Interviewer: Which surface of the target does the binder cover?

Designer: A patch of beta strands and an adjoining loop on leucine--tRNA ligase from a Gammaproteobacteria bacterium, possibly just one domain of the enzyme. The binder is a helical miniprotein of 75 residues. Nothing here is measured in a lab: structures and outcomes alike are computed.

Interviewer: The target sequence is MWNQLGNQNIIIDVEWPEADESLLEKKSIEIAIQINGKLRGQITVDSNLPQIEIEKIAKEQENIRKYIEGKDTKKIIYIDKKLLNFVI

The starting binder, our current lead, is GLSDEEILEEYEEENGNAFAKIAIEALKNGDVELLKTVADKYKEIVENNGDDDEDIKAFYELLKIAYERLKKKNQ

Backbone model:
């Protein structure tokens, strides 16, 4: 049943967000992700995201997760909208 | 020799360090407060990594020098 080719009406086609949602000025930004001062990746996110959401997205990246999985993060360093660094 | 901006550009190209990229932006714009922020935030990495990484310590020294020169230039 869960097959993209034989499916049905997974209501994606009719869920186009036509409403402006008052976000007429959506701006994506690129944030560098570093671990212990070394560049390990980057993410592109909505410029309005708070730090905690940016941290969640960064931790989901494979290049980041493999370094931090199973380790304690000692500190998270953030330069607003530019750079997130995990100290492990 | 090279200017602080040129040294940081070379460092960013060789190492891919996003702190260097932000420091270069601060130098180009004369933004003393941003450069101070970069240096202060990088100091936290130095303090948590101890003495085991000479590249981290050397880059922090570069940031401090660049900050002090920009601060004097803007006074």
């Amino acid at each position: 049943m869960w097959n993209q080719l034989g499916n049905q009406n997974i209501i994606i086609d009719v869920e186009w967000p036509e409403a402006d949602e008052s976000l007429l000025e959506k701006k994506s930004i690129e944030i560098a992700i570093q671990i212990n001062g070394k560049l390990r990746g980057q993410i592109t996110v909505d410029s309005n995201l708070p730090q905690i959401e940016i941290e969640k997205i960064a931790k989901e990246q494979e290049n980041i997760r493999k370094y931090i999985e199973g380790k304690d993060t000692k500190k998270i360093i953030y330069i607003d909208k530019k750079l997130l660094n995990f100290v492990i | 020799g090279l200017s602080d901006e040129e040294i940081l550009e070379e460092y960013e190209e060789e190492n891919g360090n996003a702190f260097a990229k932000i420091a270069i932006e601060a130098l180009k714009n004369g933004d003393v407060e941003l450069l101070k922020t970069v240096a202060d935030k990088y100091k936290e990495i130095v303090e948590n990594n101890g003495d085991d990484d000479e590249d981290i310590k050397a880059f922090y020294e570069l940031l401090k020098i660049a900050y002090e020169r920009l601060k004097k230039k803007n006074q």

The first trial makes the binder edits Phe19Tyr and Ile45Lys. Phe19, in helix 2, rests on the target's Gln34, Ile79, Leu83 and Asn85; Ile45, in helix 3, on its Asn36, Gly37, Ile77 and Asn85. Stronger or weaker?

Designer: Far weaker, by prediction, with no reliable placement on the target. Both edits bring polar groups against partly oily surface, where shedding water is probably costly.

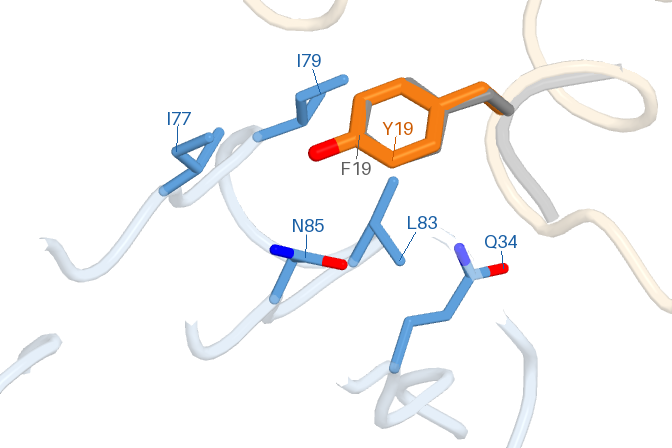
Phe19Tyr, overlaid on the lead's pose near the target's Ile79 and Leu83, with the old side chain gray, the new one orange and target residues blue. Dashes in these pictures mark polar contacts in a single prediction; the discussion ignores those that don't recur across predictions.

Interviewer: Next come Ala18His, Glu25Asp and Glu44Met. Ala18 touches the target's Leu83 and hydrogen-bonds through its backbone to Gln34. Glu25 and Glu44 form salt bridges with the target's Lys82 and Lys75, and Glu44 also lies against Ile77. Would this hurt the grip?

Designer: Yes, severely, the prediction says, and the pose becomes uncertain. Histidine may crowd alanine's small space and aspartate may fall short of the lysine, but the effects can't be separated.

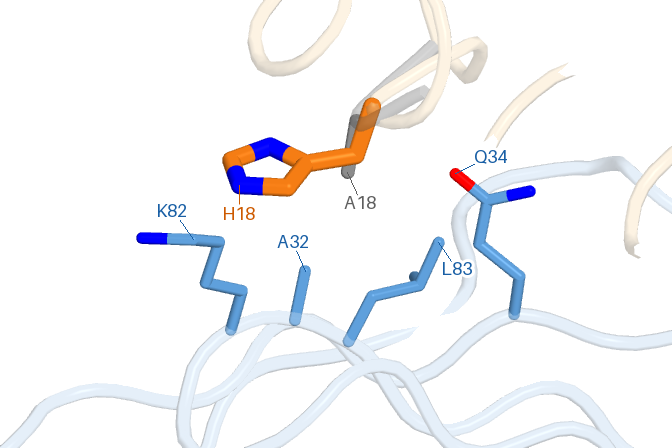
Ala18His beside the target's Gln34 and Leu83.

Interviewer: How do Asn17Leu and Glu44Gln rank? Asn17, in a loop, only grazes the target's Gln34 and Gly37, while Glu44 pairs with its Lys75.

Designer: Far below the current lead in predicted binding, without a dependable pose. Glutamine gives up the charge pairing, and leucine may disturb the loop approaching helix 2.

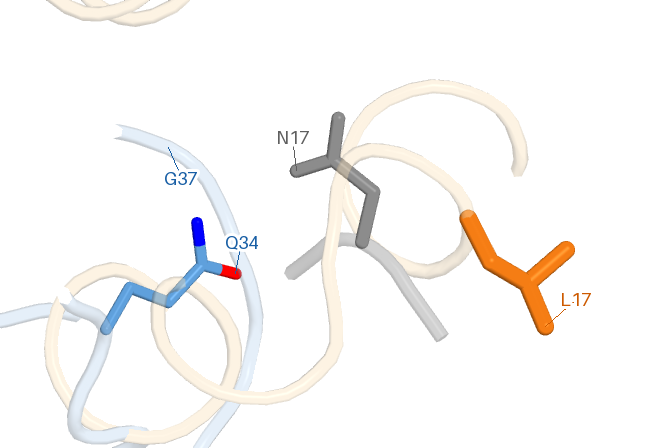
Asn17Leu, overlaid on the lead's pose near the target's Gln34 and Gly37.

Interviewer: I need something at least as good as the current lead. Phe19Trp enlarges the ring over the target's Ile79 and Leu83, and Ile56Met changes a helix 4 residue that skims its Asn36. Does that clear the bar?

Designer: No, it is predicted to fall far short, and no convincing complex forms. Tryptophan may be too bulky there, though the methionine could contribute.

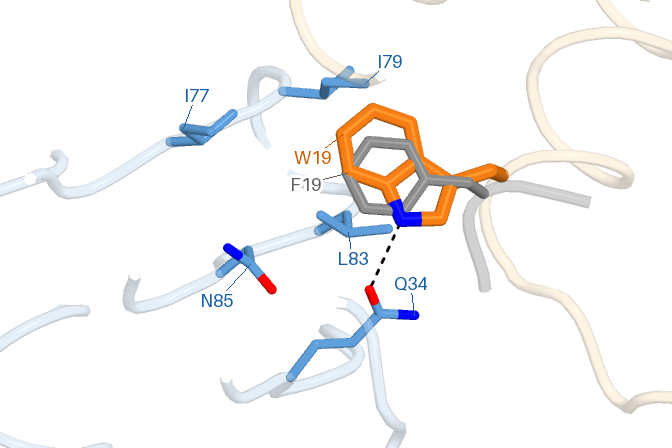
Phe19Trp by the target's Ile79, Leu83 and Asn85.

Interviewer: Now Lys41Val, Glu44Trp and Asn49Ser, all in helix 3. Lys41 lies across the target's Ile77 and Ile79, Glu44 meets its Lys75 and Ile77, and Asn49 brushes its Asn36 and Val87. Stronger or weaker?

Designer: Neither: predicted binding is about on par, so the lead stays. Val41 keeps only the target's Ile77, Trp44 covers its Lys74, Lys75 and Val87, and Ser49 touches its Asn36. The binder's Asn17 and Tyr42 gain hydrogen bonds to the backbone of the target's Gly37. These gains plausibly offset the lost salt bridge and reduced packing by Phe19 and Ile45.

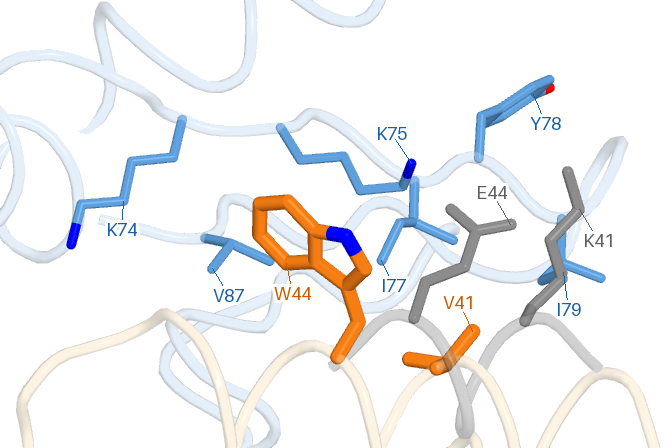
Glu44Trp and Lys41Val near the target's Lys74, Lys75, Ile77 and Ile79.

Interviewer: Would Ile22Lys, Leu34Phe and Asn48Glu hurt? Ile22, in helix 2, nestles against the target's Ile79, Lys82 and Leu83. The binder's Leu34 has no consistent contact, and Asn48 touches the target's Val87.

Designer: Yes, modelled binding weakens sharply and the placement is unreliable. One suspect is lysine at 22, which puts positive charge beside the target's Lys82 and two hydrophobic side chains.

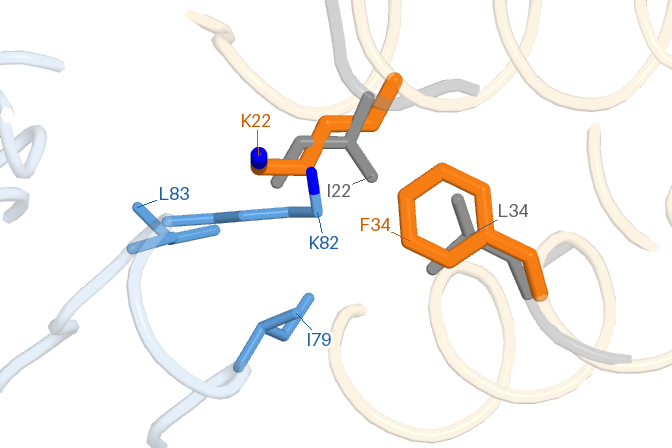
Ile22Lys and Leu34Phe, overlaid on the lead's pose near the target's Ile79, Lys82 and Leu83.

Interviewer: Where do Asn17His and Ile22Asp rank? They replace the light touch on the target's Gln34 and Gly37 and the packing on its Ile79, Lys82 and Leu83.

Designer: Far below the lead, as computed, with no trustworthy pose. Negative charge at 22 fares no better in this combination, suggesting that covering the oily residues matters more than complementing the lysine.

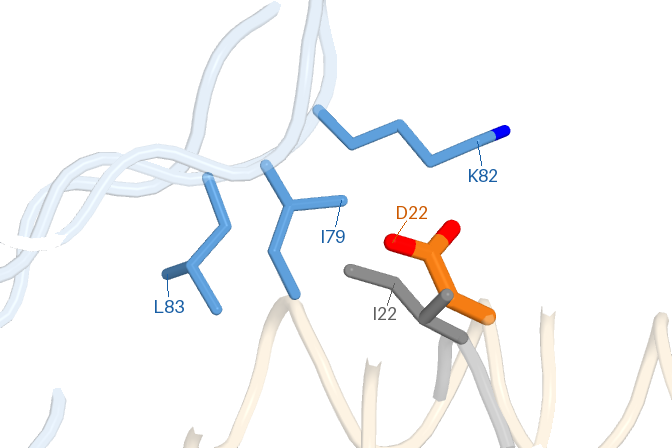
Ile22Asp, overlaid on the lead's pose near the target's Ile79, Lys82 and Leu83.

Interviewer: Do Phe19Leu and Lys41Glu at least match the lead? Both original residues touch the target's Ile79, and Lys41 also reaches its Ile77.

Designer: No, they are expected to fall well short, with no settled docking. Leucine is hydrophobic but may not fill the ring's space, and glutamate brings a carboxylate close to two isoleucines.

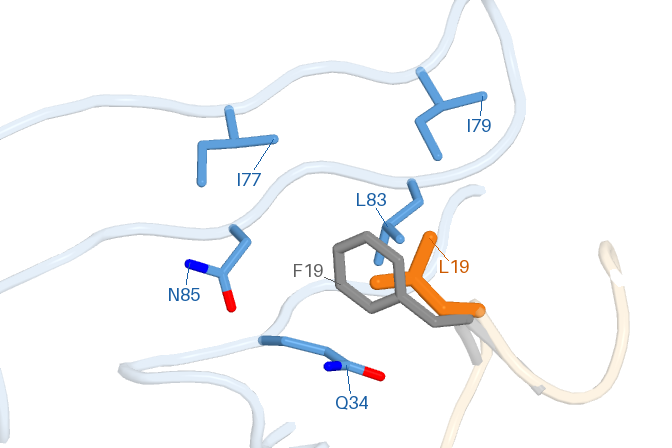
Phe19Leu, overlaid on the lead's pose near the target's Ile79 and Leu83.

Interviewer: Ile22Gln and Glu25Leu change two neighbors of the target's Lys82, one packing against it and one forming a salt bridge. Stronger or weaker?

Designer: Much weaker in the prediction, and the binding position is unclear. The pair makes a hydrophobic contact polar and a charged contact oily, probably mismatching both.

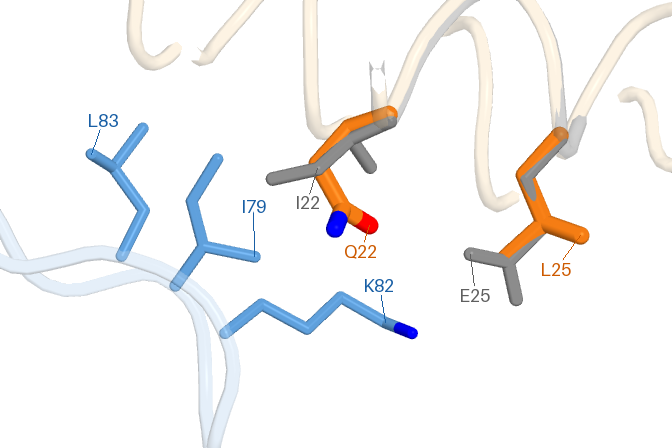
Ile22Gln and Glu25Leu, overlaid on the lead's pose around the target's Lys82.

Interviewer: Would Glu44Phe and Ile56Tyr hurt the grip? Glu44 meets the target's Lys75 and Ile77, while Ile56 hardly reaches its Asn36.

Designer: No, they are predicted to improve it, and this becomes the current lead. Phe44 lies on the target's Lys75 and Ile77. Tyr56 packs against its Asn36 and Lys38 and hydrogen-bonds to the Asn36 backbone. A ring can cover a lysine's hydrocarbon stem, and tyrosine reaches farther than isoleucine, so either edit could help.

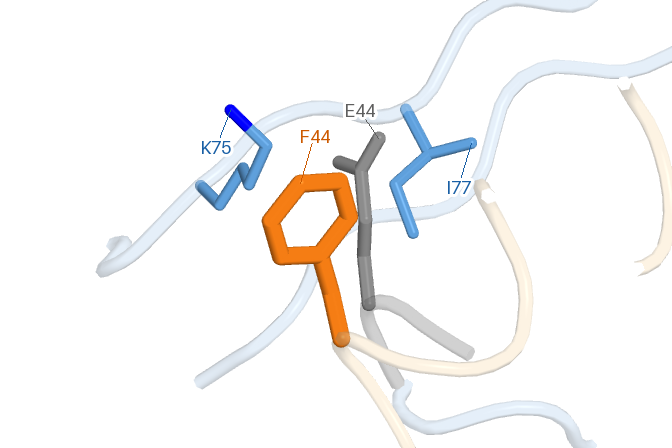
Glu44Phe beside the target's Lys75 and Ile77.

Interviewer: On that lead, how do Asn17Ile, Ala18Asn and Asn49Gln rank? Asn17 and the Ala18 backbone now both hydrogen-bond to the target's Gln34, and Asn49 touches its Asn36.

Designer: Far below it in modelled binding, with no credible pose. Isoleucine cannot make a side-chain hydrogen bond, and asparagine may be too large at 18. Glutamine's share is unknown.

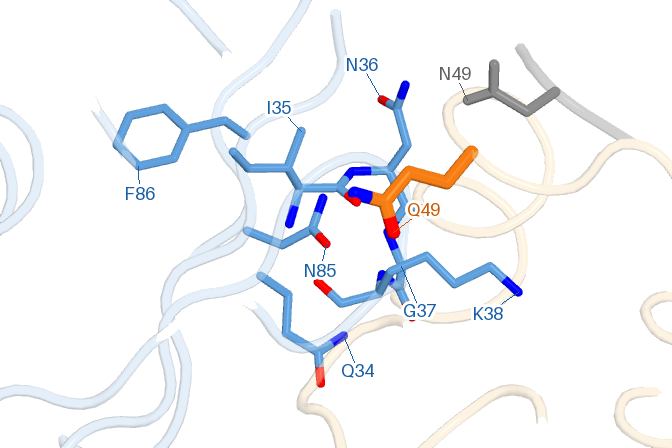
Asn49Gln, overlaid on the lead's pose near the target's Asn36 and Gly37.

Interviewer: Do Thr37Glu and Phe44Glu clear the bar? The binder's Thr37 has no lasting contact, and Phe44 covers the target's Lys75 and Ile77.

Designer: Yes, they roughly match the lead by prediction, without replacing it. Glu37 touches the target's Ile79, and Glu44 restores the salt bridge to its Lys75. That lysine apparently accepts either a ring or an opposite charge.

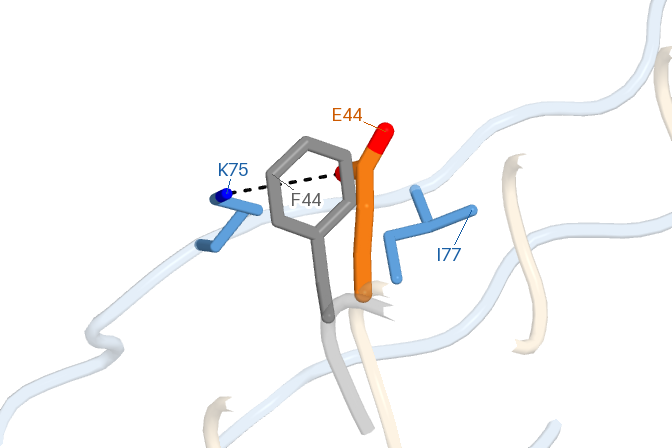
Phe44Glu beside the target's Lys75 and Ile77.

Interviewer: Next are Phe19Met, Ile22Leu and Ile45Met. Phe19 sits on the target's Ile77, Ile79, Leu83 and Asn85, Ile22 on its Ile79, Lys82 and Leu83, and Ile45 on its Gly37 and Ile77. Stronger or weaker?

Designer: Far weaker, as modelled, and no pose is convincing. All three remain hydrophobic, so shape probably matters as well as oiliness.

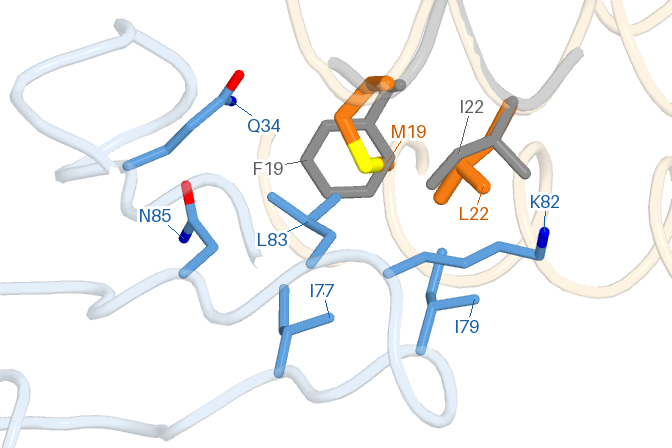
Phe19Met and Ile22Leu near the target's Ile79, Lys82 and Leu83.

Interviewer: Would Ile45Leu, Asn49Met and Tyr56Thr hurt? Ile45 touches the target's Gly37 and Ile77, Asn49 its Asn36, and Tyr56 its Asn36 and Lys38.

Designer: No, binding is expected to hold steady, and the lead is unchanged. Leu45 keeps the target's Ile77, Met49 touches its Asn36, and Thr56 loses steady contact. Tyr56 therefore seems dispensable in this combination, although the contacts don't clearly show what compensates.

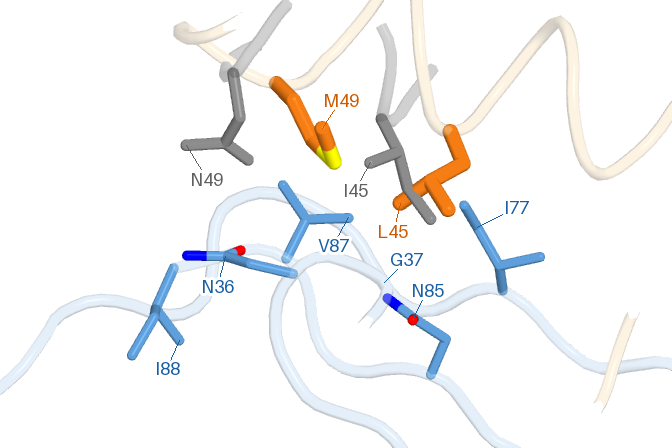
Ile45Leu and Asn49Met near the target's Asn36, Gly37 and Ile77.

Interviewer: How do Phe19Tyr, Leu34Met and Phe44Asn rank? Phe19 lies on the target's Ile79 and its neighbors, Leu34 just grazes its Ile79 and Lys82, and Phe44 covers its Lys75 and Ile77.

Designer: Far below the lead computationally, with the placement in doubt. Tyrosine's hydroxyl is again a suspect, and asparagine at 44 offers neither a broad face nor a negative charge.

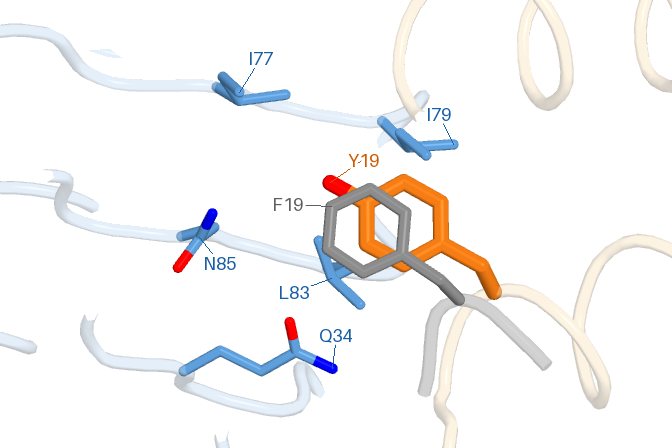
Phe19Tyr among the target's Ile77, Ile79, Leu83 and Asn85.

Interviewer: Do Lys21Arg, Asn48Tyr and Asn49Met meet the lead's standard? Lys21 has no regular contact. Asn48 hydrogen-bonds to the target's Lys74 and touches its Val87, and Asn49 touches its Asn36.

Designer: Yes, they are predicted to surpass it, and all three carry forward. Tyr48 spreads over the target's Lys74, Lys75 and Val87, Met49 stays on its Asn36, and Arg21 only brushes its Ala32 and Lys82. The binder's Gly16 also gains a backbone-to-backbone hydrogen bond with the target's Leu39. Tyrosine's wider coverage is a plausible reason, but no edit is isolated.

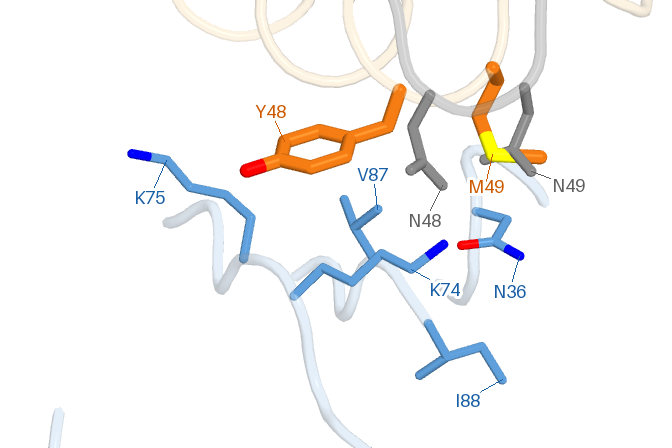
Asn48Tyr and Asn49Met near the target's Asn36, Lys74, Lys75 and Val87.

Interviewer: Now Lys41Arg, Ile45Leu and Asp55Glu. Lys41 crosses the target's Ile77 and Ile79, Ile45 meets its Gly37, Ile77 and Asn85, and Asp55 makes no stable contact. Stronger or weaker?

Designer: Neither, about on par in the prediction, so the lead stands. Arg41 keeps both isoleucines and hydrogen-bonds to the backbone of the target's Tyr78. Leu45 touches its Asn36, Gly37 and Ile77, while Glu55 stays uninvolved. These conservative edits seem to preserve the fit.

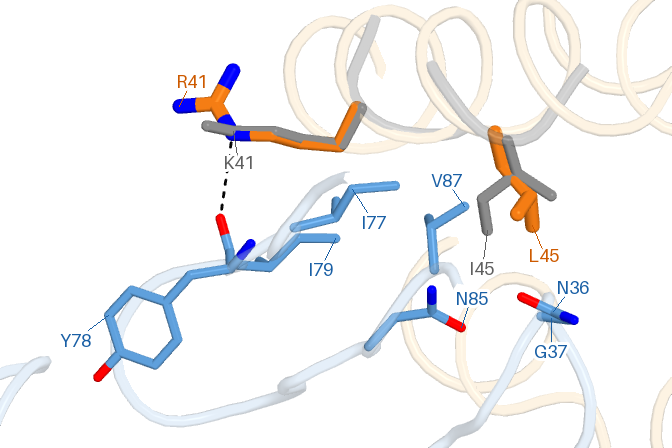
Ile45Leu and Lys41Arg near the target's Gly37, Ile77, Tyr78 and Ile79.

Interviewer: Would Tyr42Met with Ile45Leu hurt? Tyr42, in helix 3, has no persistent target contact, and Ile45 meets the target's Gly37, Ile77 and Asn85.

Designer: Yes, predicted binding weakens. Met42 makes no steady contact, and Leu45 keeps only the target's Ile77. Phe44 loses its packing, and Gly16 its hydrogen bond. Since leucine is tolerated in two other combinations, Tyr42 may support the interface from within the binder.

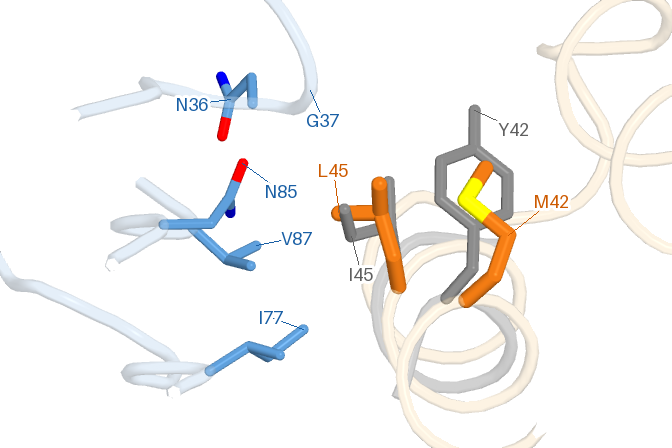
Ile45Leu and Tyr42Met near the target's Gly37, Ile77 and Asn85.

Interviewer: Which design is best overall?

Designer: The one carrying Lys21Arg, Glu44Phe, Asn48Tyr, Asn49Met and Ile56Tyr. It is predicted to bind better than the start, with a confidently modelled interface.

Its sequence is GLSDEEILEEYEEENGNAFARIAIEALKNGDVELLKTVADKYKFIVEYMGDDDEDYKAFYELLKIAYERLKKKNQ

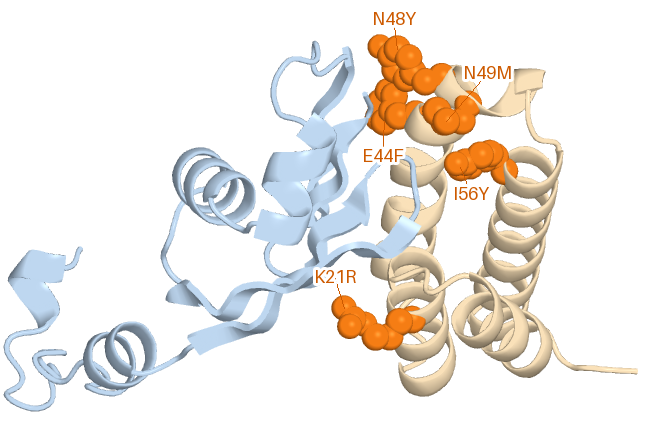
The final complex, with the target pale blue, the binder pale orange and side chains that differ from the start as orange spheres.

Interviewer: What does this target want from a binder?

Designer: The predictions favor a closely fitted hydrophobic center: Phe19 and Ile22 over the target's Ile79 and Leu83, with isoleucine, or sometimes leucine, at 45 against its Ile77. Lysine or arginine at 41 spans both target isoleucines. Small Ala18 and Gly16 offer backbone hydrogen bonds to the target's Gln34 and Leu39, and Glu25 pairs with its Lys82.

The edges allow more variety. The predictions favor an aromatic ring or glutamate at 44 beside the target's Lys75, Tyr48 over its Lys74 and Val87, and Met49 and Tyr56 at its Asn36.

They argue against charge at 22 or 45, larger residues at 18, and replacing Asn17, Phe19, Ile22 or Tyr42. Those edits always come with others, so each individual warning remains an inference.